# Mutating a minibinder against a cupin protein

The binder covers a surface of loops and strands on a cupin domain-containing protein from Bacillales, where hydrophobic patches lie among charged side chains.

Target sequence: MKTANVKKLPLLDLWYDSDNKKRWKANLPFTPKFPLWSGIQTEQSSVVYFELEPGCKLGEHYESSEEILFVISGDVDVVVGDERFEVSDGELLVIPPSTPHFVQNKGEQVAKFLGFFADSESYSTFSEDVSPVGSKVL

Starting binder, 69 residues: SPRSADARNPNGWGYSLTPEEQRQAIIQLLKFLIERDERLLATASPEDRAEYQRQYRRTKRALRKAEAQ

Modelled complex:
Amino acid sequence: MKTANVKKLPLLDLWYDSDNKKRWKANLPFTPKFPLWSGIQTEQSSVVYFELEPGCKLGEHYESSEEILFVISGDVDVVVGDERFEVSDGELLVIPPSTPHFVQNKGEQVAKFLGFFADSESYSTFSEDVSPVGSKVL
Amino acid sequence: SPRSADARNPNGWGYSLTPEEQRQAIIQLLKFLIERDERLLATASPEDRAEYQRQYRRTKRALRKAEAQ
């Protein structure tokens, strides 16, 4: 049995052209055909690991499935619909499907996250094309 | 070589790709997205089809550009 180590993942650098602070780094380690994935696939769930530099944001988007978001470390705002949550190390949130949200790193360190999705074929819909991919749906 | 996350991003864990590694990864991601877009179009409602077709064309254009570098 193999494991993936989130401390050693290659990360894609992704951003919105409209705002240079809307920039994040991510990998989906258990999603087949995602670039540089772990080679381990899930059958009923999916996982994203992502990081935000200080002052950076994960741009507004929504998910096809329910997300459990875990703040590994950081001082962050998570805005879900009209609600803002100030969260930090060790906190978990539930984000309903089809609910617009974004994440902002308010701290001075890189913030680190795991997102867990209730579908192995989950996808995200962003409010604008995500560079350098050129798609709103990832 | 890929240096540790500590060297390039001292507070992060993951590591950034070189420009060529990122380009290759984006090509792979675009191919994945093209396959997914084709499935979406196959079942799209009439009201969604135009937007999905526009997205599919943009994704294919991005792939051609990335491969031509």

All structures and binding outcomes here are computed predictions, not measurements. Each variant is ranked against the running best, initially the starting binder, and its mutations carry forward only if it ranks higher. Residues belong to the binder unless labelled as the target's.

## Trial 1

Q: Loop residue G14 hydrogen-bonds through its backbone to target E51, and L33 in helix 1 touches target L138. Is the G14→I, L33→M variant worth pursuing?

A: No, it is predicted to bind worse. M33 keeps target L138 and adds target V133. I14 meets target V110, but the loop loses backbone bonds to target E51 and K112, suggesting that bulk displaces it.

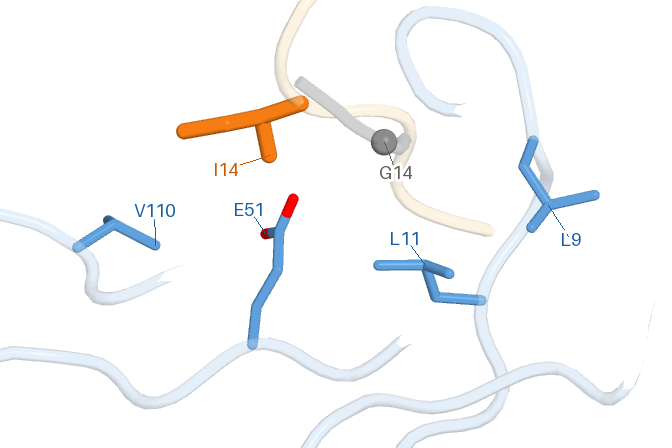
G14→I near target L9, L11, E51 and V110, with the old residue gray, the new orange and the target's blue. In every panel, a dashed line is a polar contact in that particular model; a bond that most other predictions lack is treated as absent in the text.

## Trial 2

Q: In helix 1, A25 touches target L12 and P35, and L29 touches target F34, P35 and V133. If I introduce A25→V and L29→P, does binding go down?

A: Yes, predicted binding drops sharply, and the binder cannot be placed reliably. Proline probably disrupts the helix, though valine may contribute.

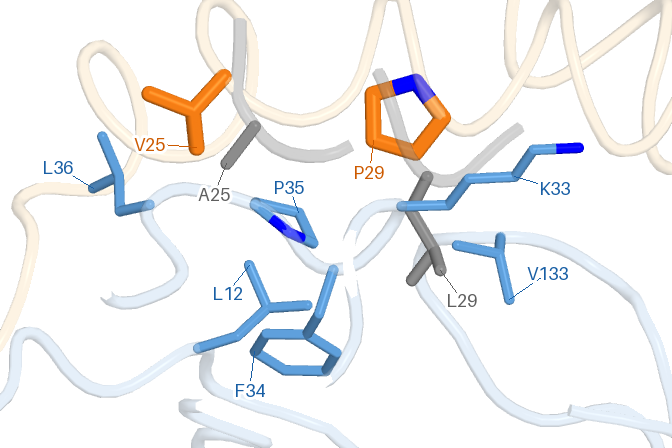
A25→V and L29→P near target L12, F34, P35 and V133.

## Trial 3

Q: Loop residue N9 hydrogen-bonds to target E51 and E53, while R39 in helix 1 grazes target E121. Say whether N9→E with R39→F raises binding.

A: It doesn't; predicted binding is about flat. Neither replacement makes a lasting contact, so both original side chains seem dispensable.

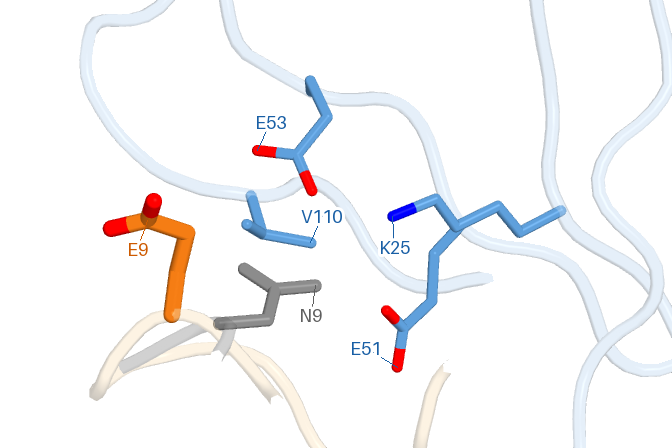
N9→E near target K25, E51 and E53.

## Trial 4

Q: In the loop, G12 skims target E51, V110 and K112, and G14's backbone bonds to target E51. Is G12→Y with G14→L bad news?

A: Yes, predicted binding suffers. Y12 finds no steady partner. L14 touches target L11 and E51, but backbone bonds to target L9 and E51 disappear. Again, position 14 appears short of room.

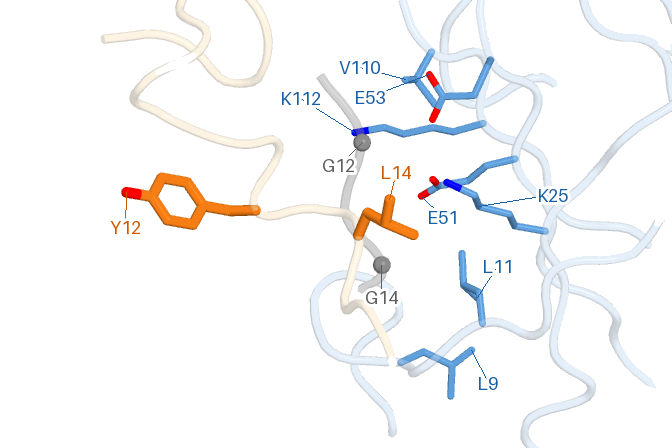
G12→Y and G14→L near target L9, L11, E51 and V110.

## Trial 5

Q: G12 lies lightly against target E51, V110 and K112, and F32 in helix 1 rests on target K33. Is G12→N with F32→Y worth pursuing?

A: Not for binding, which is predicted to stay about level. N12 has no stable contact, and Y32 adds target T31. The loop's backbone loses its bonds to target E51, but a new one from G14 to target K7 may compensate.

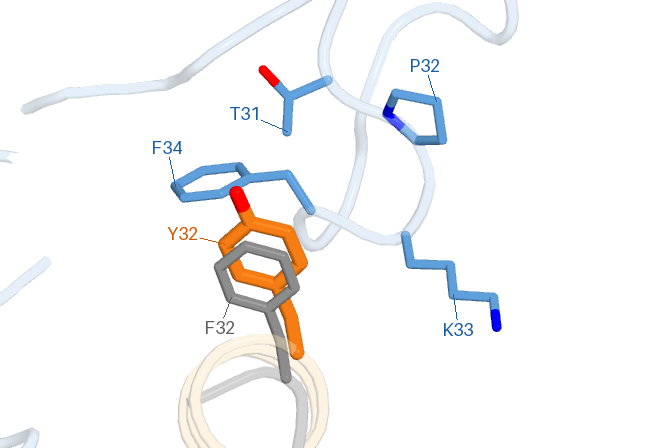
F32→Y near target T31 and K33.

## Trial 6

Q: In the loop, N11 bonds to target Q109 and K112 and touches target V110, while L17 contacts target P10 and L36. Do N11→T and L17→F lower binding?

A: Yes, modelled binding drops. T11 keeps only target V110. F17 adds target L11, L12 and P35, yet S16 and Q22 lose hydrogen bonds. The polar losses may outweigh the extra packing.

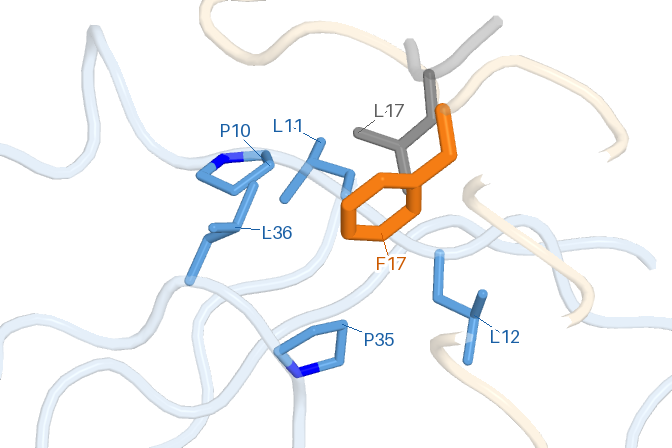
L17→F near target P10, L12, P35 and L36.

## Trial 7

Q: In helix 2, R58 forms a salt bridge with target D129, and A62 brushes target V133. Say whether R58→K with A62→N raises binding.

A: It does in the prediction, and both mutations enter the running best. K58 keeps the bridge, N62 hydrogen-bonds to the backbone of target V133, and F32 and R36 gain packing. Asparagine's amide, which alanine lacks, plausibly helps, but neither mutation is tested alone.

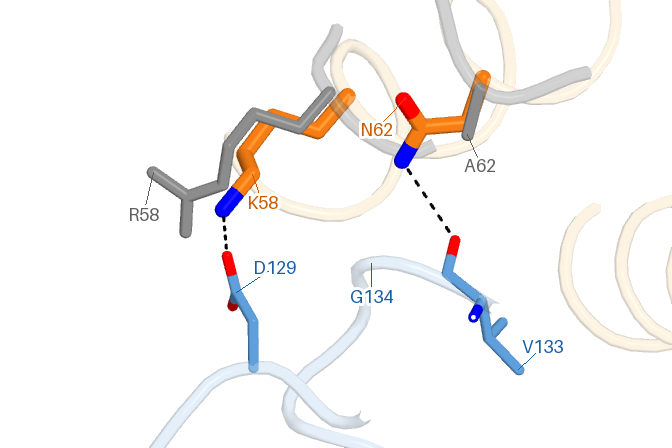
R58→K and A62→N near target D129, V133 and G134.

## Trial 8

Q: Q28 in helix 1 touches target P35, and Q55 in helix 2 hydrogen-bonds to target S135. Is Q28→E with Q55→R bad news?

A: No, good news: predicted binding rises, and both join the running best. E28 still touches target P35, while R55 lies against target V137. These contacts do not explain the gain.

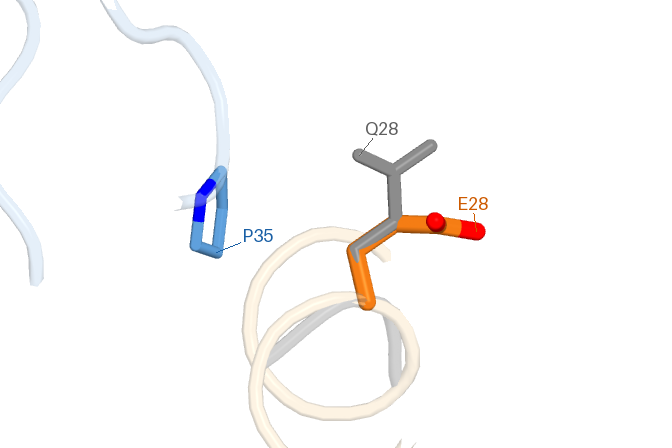
Q28→E beside target P35.

## Trial 9

Q: L33 touches target L138, and K58 pairs with target D129. Is the L33→T, K58→H variant worth pursuing?

A: No, it is predicted to bind far worse. T33 loses contact, and H58 trades the salt bridge for hydrogen bonds to target D129 and G134. Lost hydrophobic reach and lost charge pairing could both matter.

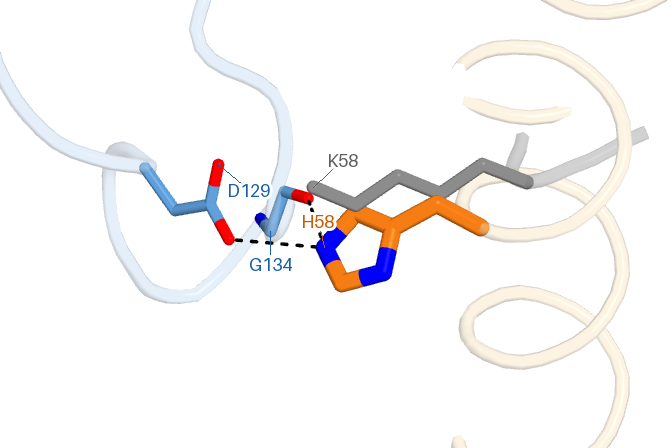
K58→H near target D129 and G134.

## Trial 10

Q: In helix 1, I26 covers target P132 and V133, and L29 covers target F34, P35 and V133. If I introduce I26→R and L29→S, does binding go down?

A: Yes, computed binding falls steeply. R26 retains only target P132, and S29 scarcely reaches the surface. Polar side chains probably suit this hydrophobic patch poorly.

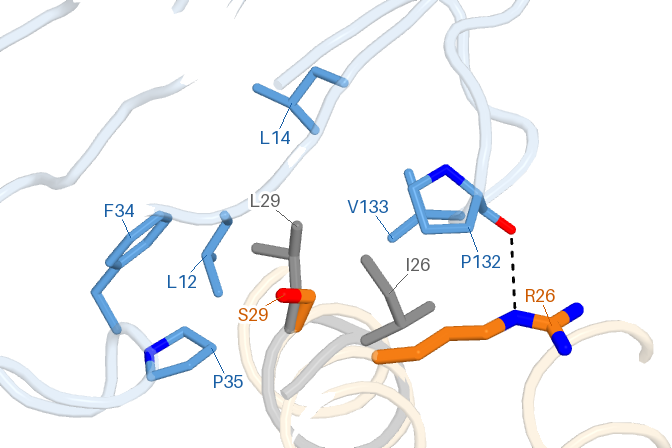
I26→R and L29→S near target F34, P35, P132 and V133.

## Trial 11

Q: L17 now contacts target P10, L11, L12 and L36, and L33 meets target L138. Say whether L17→F with L33→A raises binding.

A: It doesn't; it greatly lowers predicted binding. F17 adds target P35 and a backbone bond to target L11, but S16 and Q22 again lose hydrogen bonds. A33, like threonine, seems too short to reach target L138.

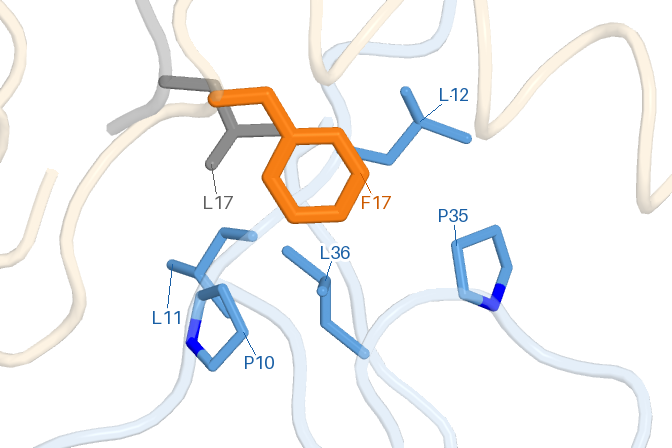
L17→F near target P10, L11, L12 and P35.

## Trial 12

Q: N9 now only grazes target K25, E51, E53 and V110, while L17 nestles among target P10, L11, L12 and L36. Is N9→H with L17→V bad news?

A: Yes, expected binding suffers. H9 touches target V110, and V17 keeps only target P10. Valine likely underfills the space leucine occupies.

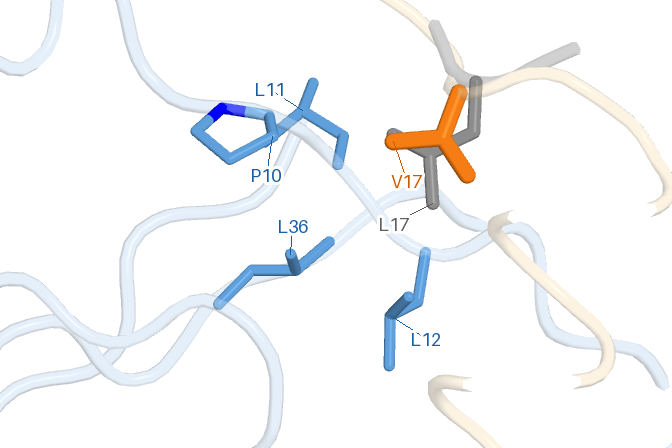
L17→V near target P10, L11, L12 and L36.

## Trial 13

Q: R36 in helix 1 touches target Y123 and bonds to the target backbone at V137, as N62 does at target V133 and G134. Is R36→E with N62→M worth pursuing?

A: No, modelled binding is worse. E36 holds no steady contact, and M62 merely rests on target G134. Neither new side chain can donate a hydrogen bond, which may explain the decline.

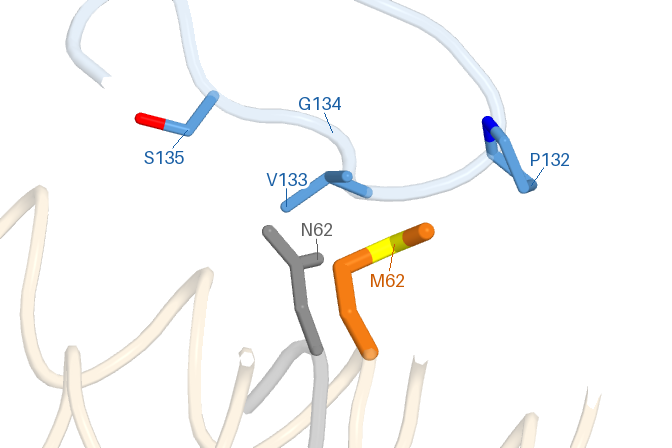
N62→M near target V133 and G134.

## Trial 14

Q: Q22 in helix 1 touches target D13 and bonds to its backbone, while R36 engages target Y123 and V137. Does binding go down with Q22→A and R36→N?

A: Yes, predicted binding drops a long way. Neither replacement keeps a contact, probably because both are too short, and N11 and S16 also lose hydrogen bonds.

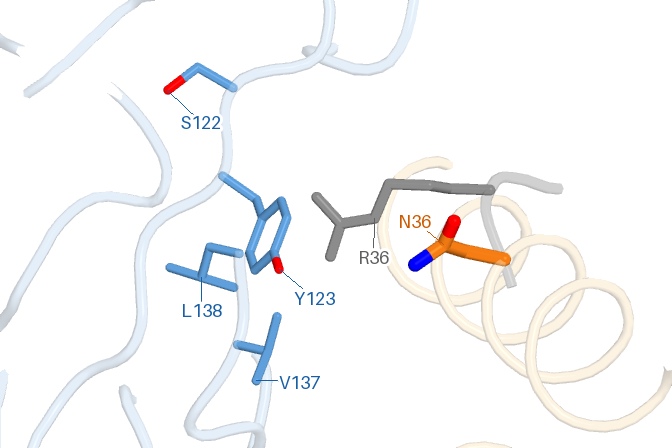
R36→N near target Y123 and V137.

## Trial 15

Q: A25 sits against target L12, and I26 against target P132 and V133. Say whether A25→I with I26→L raises binding.

A: It doesn't; predicted binding is far lower. I25 adds target P35 and L36, and L26 keeps isoleucine's partners, so the contacts offer no explanation. Crowding at position 25 is possible and would also fit trial 2.

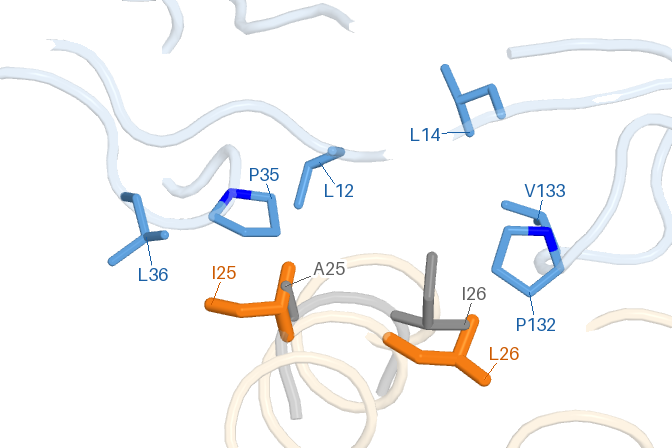
A25→I and I26→L near target L12, P35, P132 and V133.

## Trial 16

Q: L40 in helix 1 brushes target Y123, and N62 bonds to the target backbone at V133 and G134. Is L40→K with N62→Q bad news?

A: No, the predicted effect is roughly neutral. K40 settles against target Y123, although R36 loses its bond to target V137. Q62 still bonds to target V133, suggesting that either amide serves.

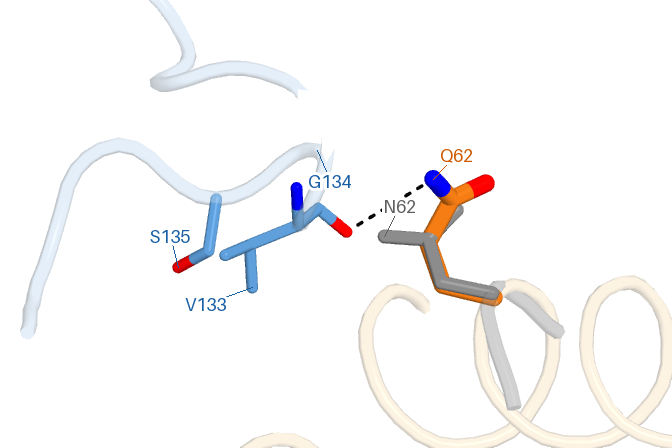
N62→Q near target V133, G134 and S135.

## Trial 17

Q: N9 skims target K25, E51, E53 and V110, and Q22 bonds to the backbone of target D13. Is N9→S with Q22→L worth pursuing?

A: No, it is predicted to bind far worse. S9 bonds to target K25, but L22 loses contact. Since position 9 tolerates a change in trial 3, the missing glutamine amide is the likelier cause.

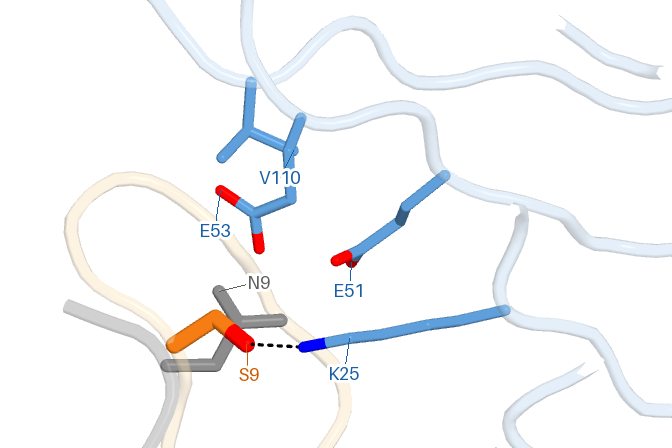
N9→S near target K25, E51 and E53.

## What the target favors

The overall best is the trial 8 variant, carrying Q28→E, Q55→R, R58→K and A62→N. It is predicted to bind far better than the start, with a confidently modelled interface.

Final sequence: SPRSADARNPNGWGYSLTPEEQRQAIIELLKFLIERDERLLATASPEDRAEYQRRYRKTKRNLRKAEAQ

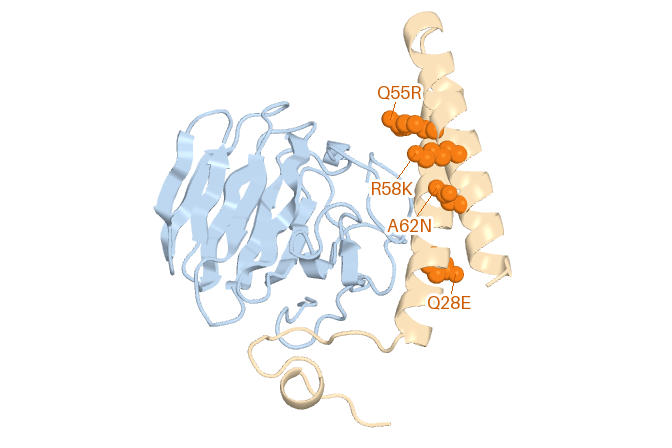
The final complex, with the target pale blue, the binder pale orange and side chains that differ from the start as orange spheres.

Because mutations come in pairs, preferences at single positions are inferences. In the loop, the predictions favor glycine at 14 and leucine at 17. W13 packs against target V6, K7, Y49, I72 and K112, and Y15 pairs with the target backbone, though neither is varied.

In helix 1, they favor a small residue at 25 and hydrophobic I26, L29 and L33 against target F34, P35, P132, V133 and L138, flanked by the long hydrogen-bond donors Q22 and R36. In helix 2, they favor a positive charge at 58 for target D129 and an amide at 62 for the backbone of target V133. E28 and R55 are favored together, for unclear reasons.

The predictions argue against bulk at 14 or 25, resizing L17, proline within helix 1, polar or short replacements on its hydrophobic face, and giving up Q22 or R36.